Variants of a minibinder against a SnoaL-like protein

Target, a SnoaL-like protein from the Rhizobium/Agrobacterium group: MAYRQPQNLQVIRPVQVLPETIDDFFTALNDEDLAGVVRGFASDAVINDQMQELSGIEEIIGWAEQDIIGFHVRAAILDTRLRPSGAIVSAKITGDFNAPGLPEPLIMLFYFVLSDNLIDQLIILRSGV

Starting binder: PESLQLKAFDIIEKYRGMKNKEKAFELAAKELEDEYINGPYPPVTDEEFKFMINAAYFLLVRK

In silico complex, binder last:
């Protein structure tokens, strides 16, 4: 049985194979595994989450505990784009934010920069797409 | 259409290899501003655009 998908379904591309470090980050996030969320970060890594800056493992642990695990965040990966520096991931985000005015669905872009297979930088931006 | 945020990351990636980090940021910021003004993207607020400029500085200059 052969079938041809409609043109609009071709916009939904198969997820490219993510570097293991990035894949492990999202797996741990979805499992509420605090140690797993943090494990992939370099000791001097930095996060910029919508201009909220976090530097180093201690601040990143606090962010993961309070802003990810504490709100029961889940991420459904919608798209992945490999780049020389790492990967750009688009995900639908849910959680117990209790923040009126957030768009539904909430789509966030994650720009991971890897160095020696560790997350050296992570930028998170809200996206309308 | 692709979001301006996705385009911003592609612009940043383009300039990550430059030795002069401040020049890389200047070029990325100028290109991102041109896309913000002239591009066919879903609308973003001036504050959201500021977030993207900040991201470029963070990714190109800070480390």
């Amino acid at each position: 049985m052969a079938y041809r998908q409609p043109q609009n379904l071709q916009v939904i591309r198969p997820v490219q194979v993510l570097p293991e470090t990035i894949d492990d980050f999202f797996t741990a996030l979805n499992d509420e595994d605090l140690a797993g969320v943090v494990r992939g970060f370099a000791s001097d890594a930095v996060i910029n989450d919508q201009m909220q800056e976090l530097s180093g493992i201690e601040e990143i642990i606090g962010w993961a505990e309070q802003d990810i695990i504490g709100f029961h965040v889940r991420a459904a990966i919608l798209d992945t784009r490999l780049r020389p520096s790492g990967a750009i991931v688009s995900a639908k985000i849910t959680g117990d934010f209790n923040a009126p005015g957030l768009p539904e669905p909430l789509i966030m872009l994650f720009y991971f920069v890897l160095s020696d297979n560790l997350i050296d930088q992570l930028i998170i931006l809200r996206s309308g797409v | 259409p692709e979001s301006l945020q996705l385009k911003a990351f592609d612009i940043i990636e383009k300039y990550r290899g430059m030795k002069n980090k401040e020049k890389a940021f200047e070029l990325a910021a100028k290109e991102l501003e041109d896309e913000y003004i002239n591009g066919p993207y879903p609308p973003v607020t001036d504050e959201e655009f500021k977030f993207m400029i900040n991201a470029a500085y963070f990714l190109l200059v800070r480390k």

All structures and outcomes here are computed predictions, and real binding may differ.

1. Problem: With isoleucine in place of the binder's Glu2 and leucine in place of Ala55, is binding expected to hold, rise or fall? Solution: It likely holds, and the starting binder remains the working design. Ile2 gives up a salt bridge to target Arg81, while Leu55 nestles against target Ile123 and Leu125. The effects may cancel.

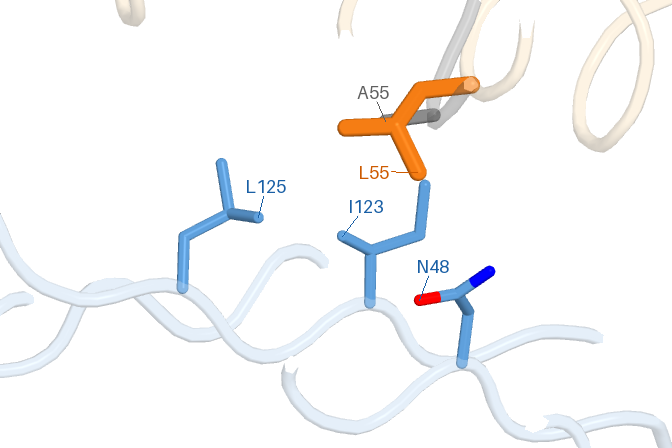
Leucine in place of Ala55 near target Ile123 and Leu125, with the old side chain gray, the new orange and target residues blue. Throughout, dashed lines are the polar contacts of just the one model drawn; the text goes by what most predictions agree on, which may be fewer bonds.

2. Problem: Is tryptophan in place of Pro1 bad news? Solution: Yes, predicted binding suffers. The terminal proline only grazes target Val129, and tryptophan only grazes target Gly128. The cost may be indirect, as binder Gln5 and Phe9 lose touch with target Leu125 and Ile123.

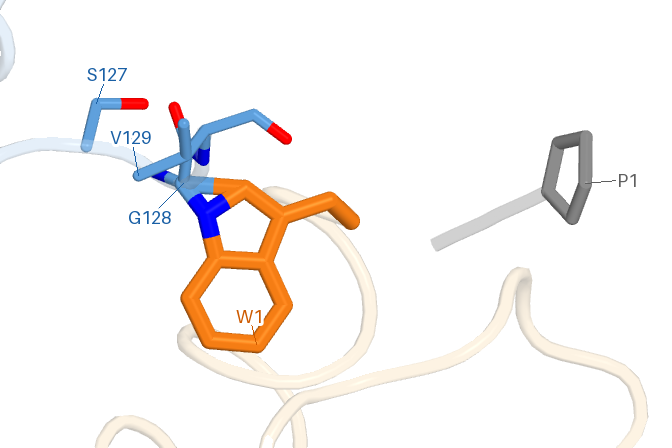
Tryptophan in place of Pro1 near target Gly128 and Val129, with the old binder overlaid on the new pose.

3. Problem: Does aspartate in place of Asn54 make the binder stick better? Solution: Yes, predicted binding improves, and this mutant becomes the working design. This third-helix position stays against target Met51 but loses its hydrogen bond to target Asn48, which hardly explains a gain. New contacts elsewhere, including binder Arg62 with target Val46, may contribute.

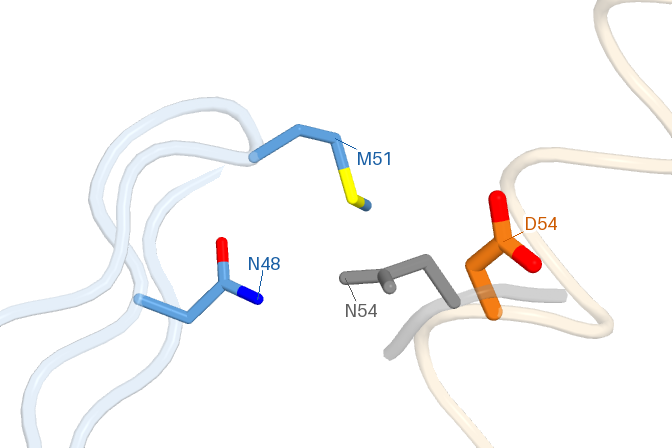
Aspartate in place of Asn54 near target Asn48 and Met51.

4. Problem: Should tryptophan in place of Phe9 preserve, strengthen or weaken binding? Solution: It is expected to weaken it greatly. From the first helix, phenylalanine lies against target Ile88, Leu109, Tyr111 and Leu125. Tryptophan reaches target Arg83 but leaves both leucines, suggesting that its larger ring fits this hydrophobic patch poorly.

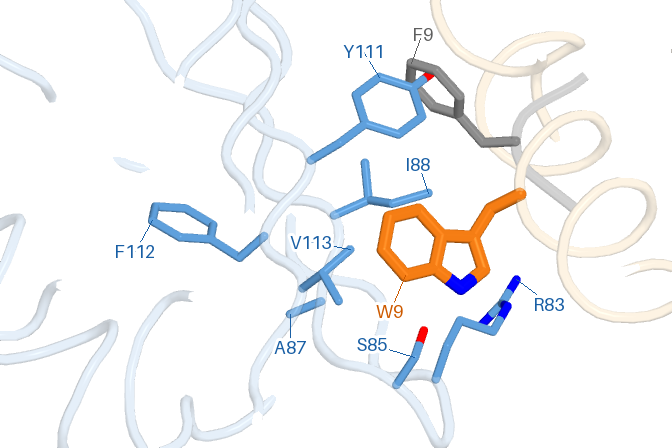
Tryptophan in place of Phe9 near target Arg83, Ile88 and Tyr111.

5. Problem: Do tyrosine in place of Leu6 and histidine in place of Arg62 spell trouble? Solution: Yes, modelled binding suffers badly. Tyr6, in the first helix, touches more of the target and hydrogen-bonds to its Asp79. His62, in the third, loses arginine's salt bridge to target Glu53 and contact with Val46. That loss may dominate, but the pair leaves the blame uncertain.

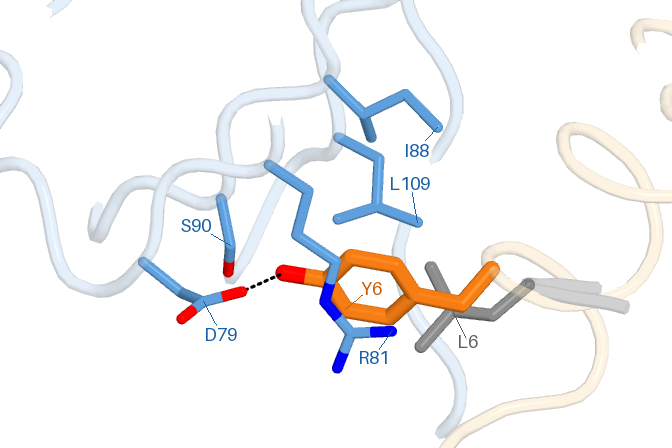
Tyrosine in place of Leu6 near target Asp79, Arg81 and Ile88.

6. Problem: Does isoleucine in place of Met52 tighten binding? Solution: No, predicted binding stays roughly where it is, and the mutation is not kept. Neither side chain engages the target steadily from this third-helix position, which probably explains the indifference.

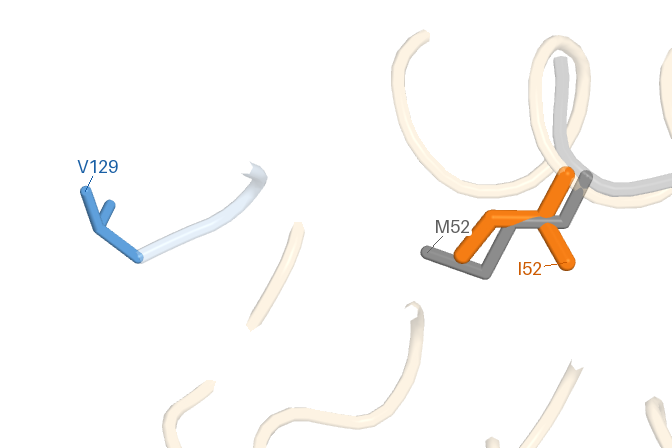
Isoleucine in place of Met52 near target Val129.

7. Problem: With glutamate in place of Gln5 and arginine in place of Lys63, does the mutant keep, gain or lose binding? Solution: It is predicted to lose some. In the first helix, Gln5 hydrogen-bonds to the backbone of target Arg126 and Gly128; glutamate, whose side chain cannot donate such bonds, merely brushes them. At the binder's tail, Arg63 drops lysine's salt bridges to target Asp44 and Asp120. Either loss could matter.

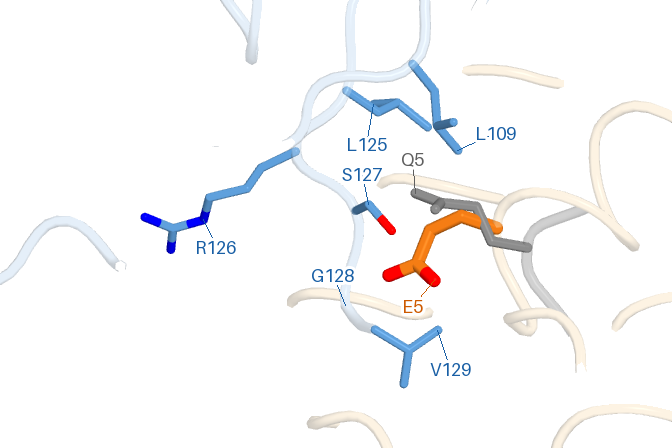
Glutamate in place of Gln5 near target Arg126 and Gly128.

8. Problem: Is leucine in place of Arg62 bad for binding? Solution: Yes, computed binding falls sharply. Shorter and uncharged, leucine neither pairs with target Glu53 nor reaches Val46. As with the histidine mutant, the inference is that this site favors a long, positive side chain.

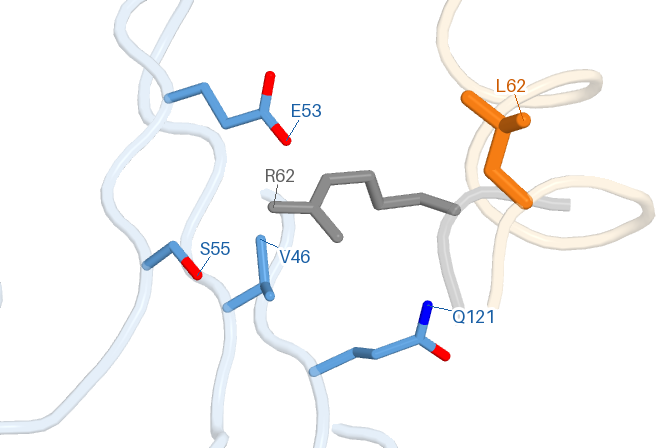
Leucine in place of Arg62 near target Val46 and Glu53.

9. Problem: Does tyrosine in place of Glu33 improve the binder's grip? Solution: No, it makes predicted binding worse. This second-helix position has no lasting contact with the target before or after. Packing shifts elsewhere, but the contacts offer no clear explanation.

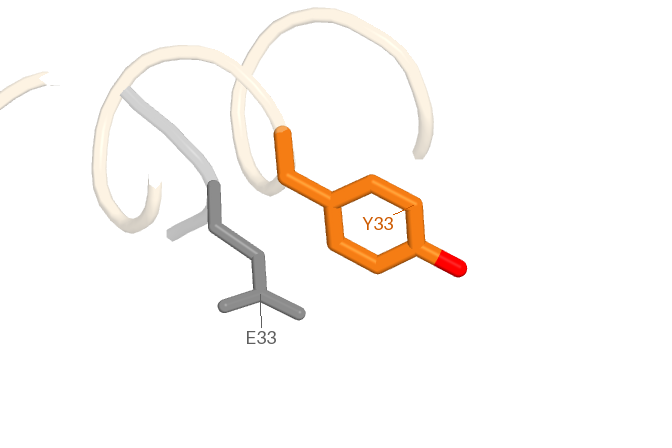
Tyrosine in place of Glu33, with no target residue close enough to draw.

10. Problem: Is arginine in place of Lys63, alone, expected to maintain, raise or lower binding? Solution: It likely lowers it. Arginine retains the salt bridges to target Asp44 and Asp120 but no longer rests against Val46 and Gln121. Charge alone seems insufficient, and lysine's slimmer tip may fit better.

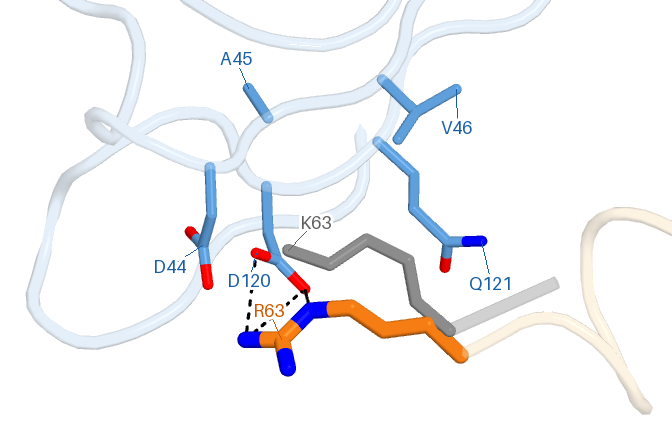
Arginine in place of Lys63 near target Asp44, Val46 and Asp120.

11. Problem: Are lysine in place of Arg16 and arginine in place of Lys63 bad news? Solution: Yes, predicted binding suffers heavily. Lys16, in the first helix, keeps contact with target Ser85 but loses Val113, while Arg63 loses the bridge to target Asp44. Arg63 alone costs less, so the shorter Lys16 probably adds to the damage.

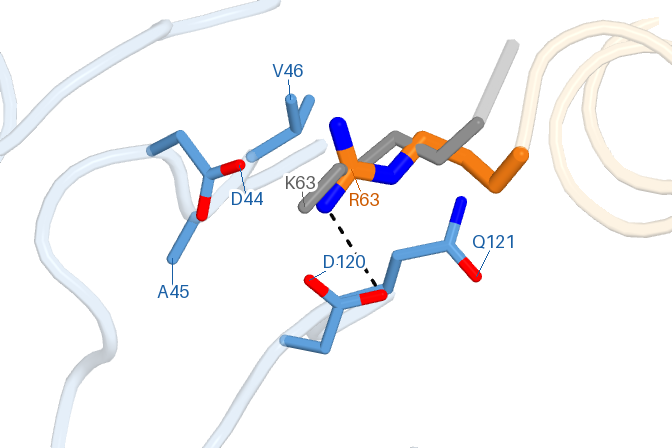
Arginine in place of Lys63 near target Asp44, Asp120 and Gln121.

12. Problem: Does aspartate in place of Glu13 help the binder stick? Solution: Yes, modelled binding improves, and this becomes the working design. The shorter first-helix side chain gives up hydrogen bonds to target Ser85, keeps one to Tyr111 and forms a salt bridge with Arg83. It may place the negative charge more favorably.

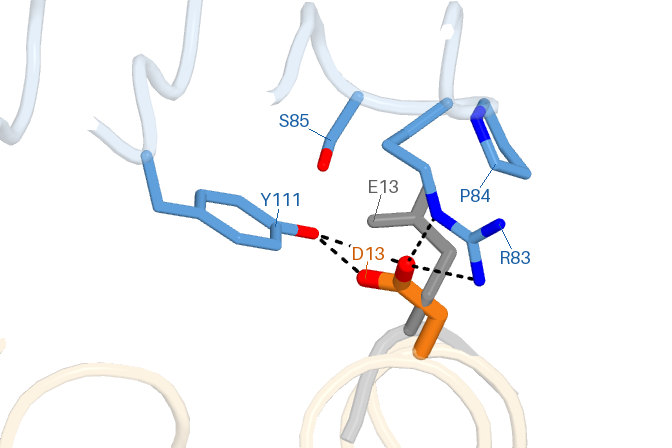
Aspartate in place of Glu13 near target Arg83, Ser85 and Tyr111.

13. Problem: With aspartate in place of Leu6 and arginine in place of Lys63, does binding hold, rise or fall? Solution: It is expected to fall steeply. Asp6 trades packing against target Arg81 for a salt bridge, while Arg63 loses the bridges to target Asp44 and Asp120. Removing a hydrophobic side chain may compound arginine's cost, though Asp6 is not tested alone.

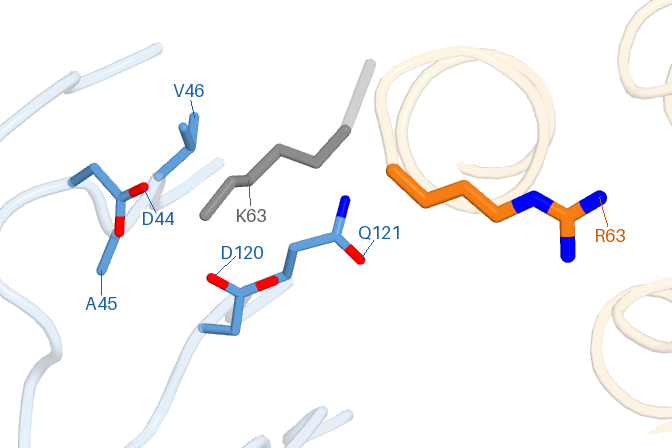
Arginine in place of Lys63 near target Asp44 and Asp120.

14. Problem: Do tryptophan in place of Glu2 and asparagine in place of Leu59 hurt? Solution: Yes, predicted binding drops greatly. Neither residue at position 2 holds the target steadily here. In the third helix, Asn59 hydrogen-bonds to target Gln121 and stays against Ile123 but leaves Tyr111. A polar side chain may suit that hydrophobic surface poorly, but neither mutation is isolated.

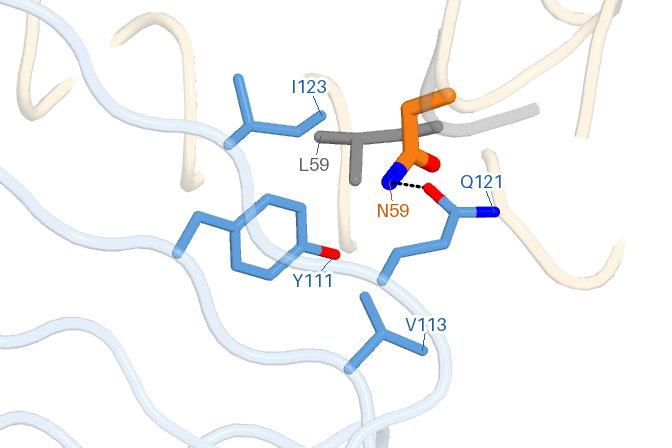
Asparagine in place of Leu59 near target Tyr111, Gln121 and Ile123.

15. Problem: Do asparagine in place of Asp54 and glycine in place of Leu59 make the binder stick better? Solution: Yes, predicted binding improves greatly, and both enter the working design. Asn54 restores the hydrogen bond to target Asn48. Gly59 sheds leucine's packing, and its backbone hydrogen-bonds to target Gln121. Binder Asp13 loses its salt bridge. Having no side chain at 59 may allow a closer fit than leucine or asparagine, but the credit belongs to the pair.

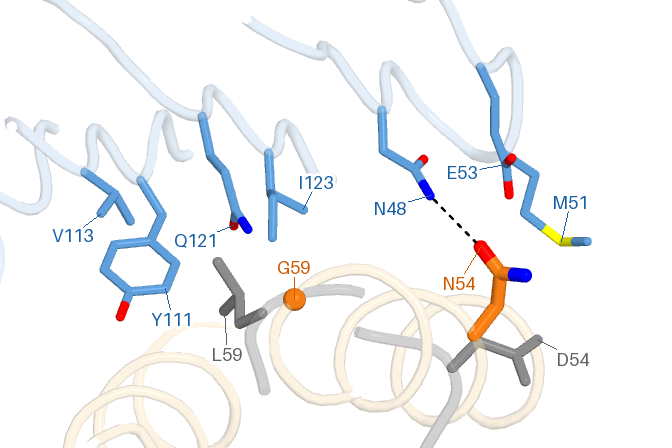
Glycine in place of Leu59 and asparagine in place of Asp54 near target Asn48, Met51 and Gln121.

16. Problem: Is valine in place of Pro1 expected to preserve, strengthen or weaken binding? Solution: It likely preserves it, and the working design is unchanged. Valine leans on target Val129, which proline only skims, but this contact at the chain's end appears to add little.

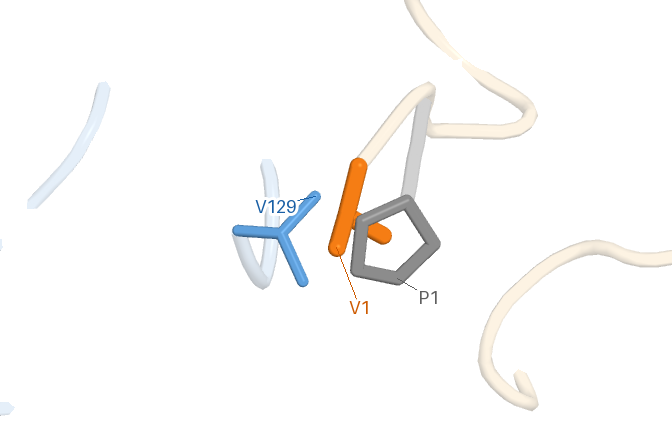
Valine in place of Pro1 near target Val129.

The best design, predicted to bind far better than the start, carries aspartate in place of Glu13 and glycine in place of Leu59: PESLQLKAFDIIDKYRGMKNKEKAFELAAKELEDEYINGPYPPVTDEEFKFMINAAYFGLVRK

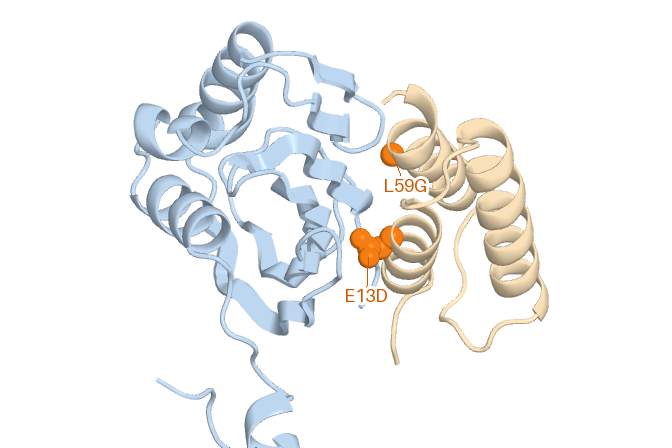
The final complex, with the target pale blue, the binder pale orange and side chains that differ from the start as orange spheres.

In the binder's first helix, the predictions favor Phe9 on the target's hydrophobic strands, with Leu6 beside it against target Arg81 and Ile88. Polar groups surround them: the Gln5 amide bonds to the target's backbone, the short acid Asp13 bonds to target Ser85 and Tyr111, and the long Arg16 reaches target Val113.

In the third helix and tail, they favor Gly59 together with Asn54, although aspartate does better at 54 in an earlier design carrying Leu59. Binder Phe51 and Phe58 supply further packing but are never varied. Positive side chains meet the target's acids, Arg62 at target Glu53 and Lys63 at target Asp120.

The predictions disfavor tryptophan at binder positions 1 and 9, tyrosine at 33 and loss of the charge at 62. Even a swap that preserves charge, such as arginine in place of Lys63, can cost modelled binding.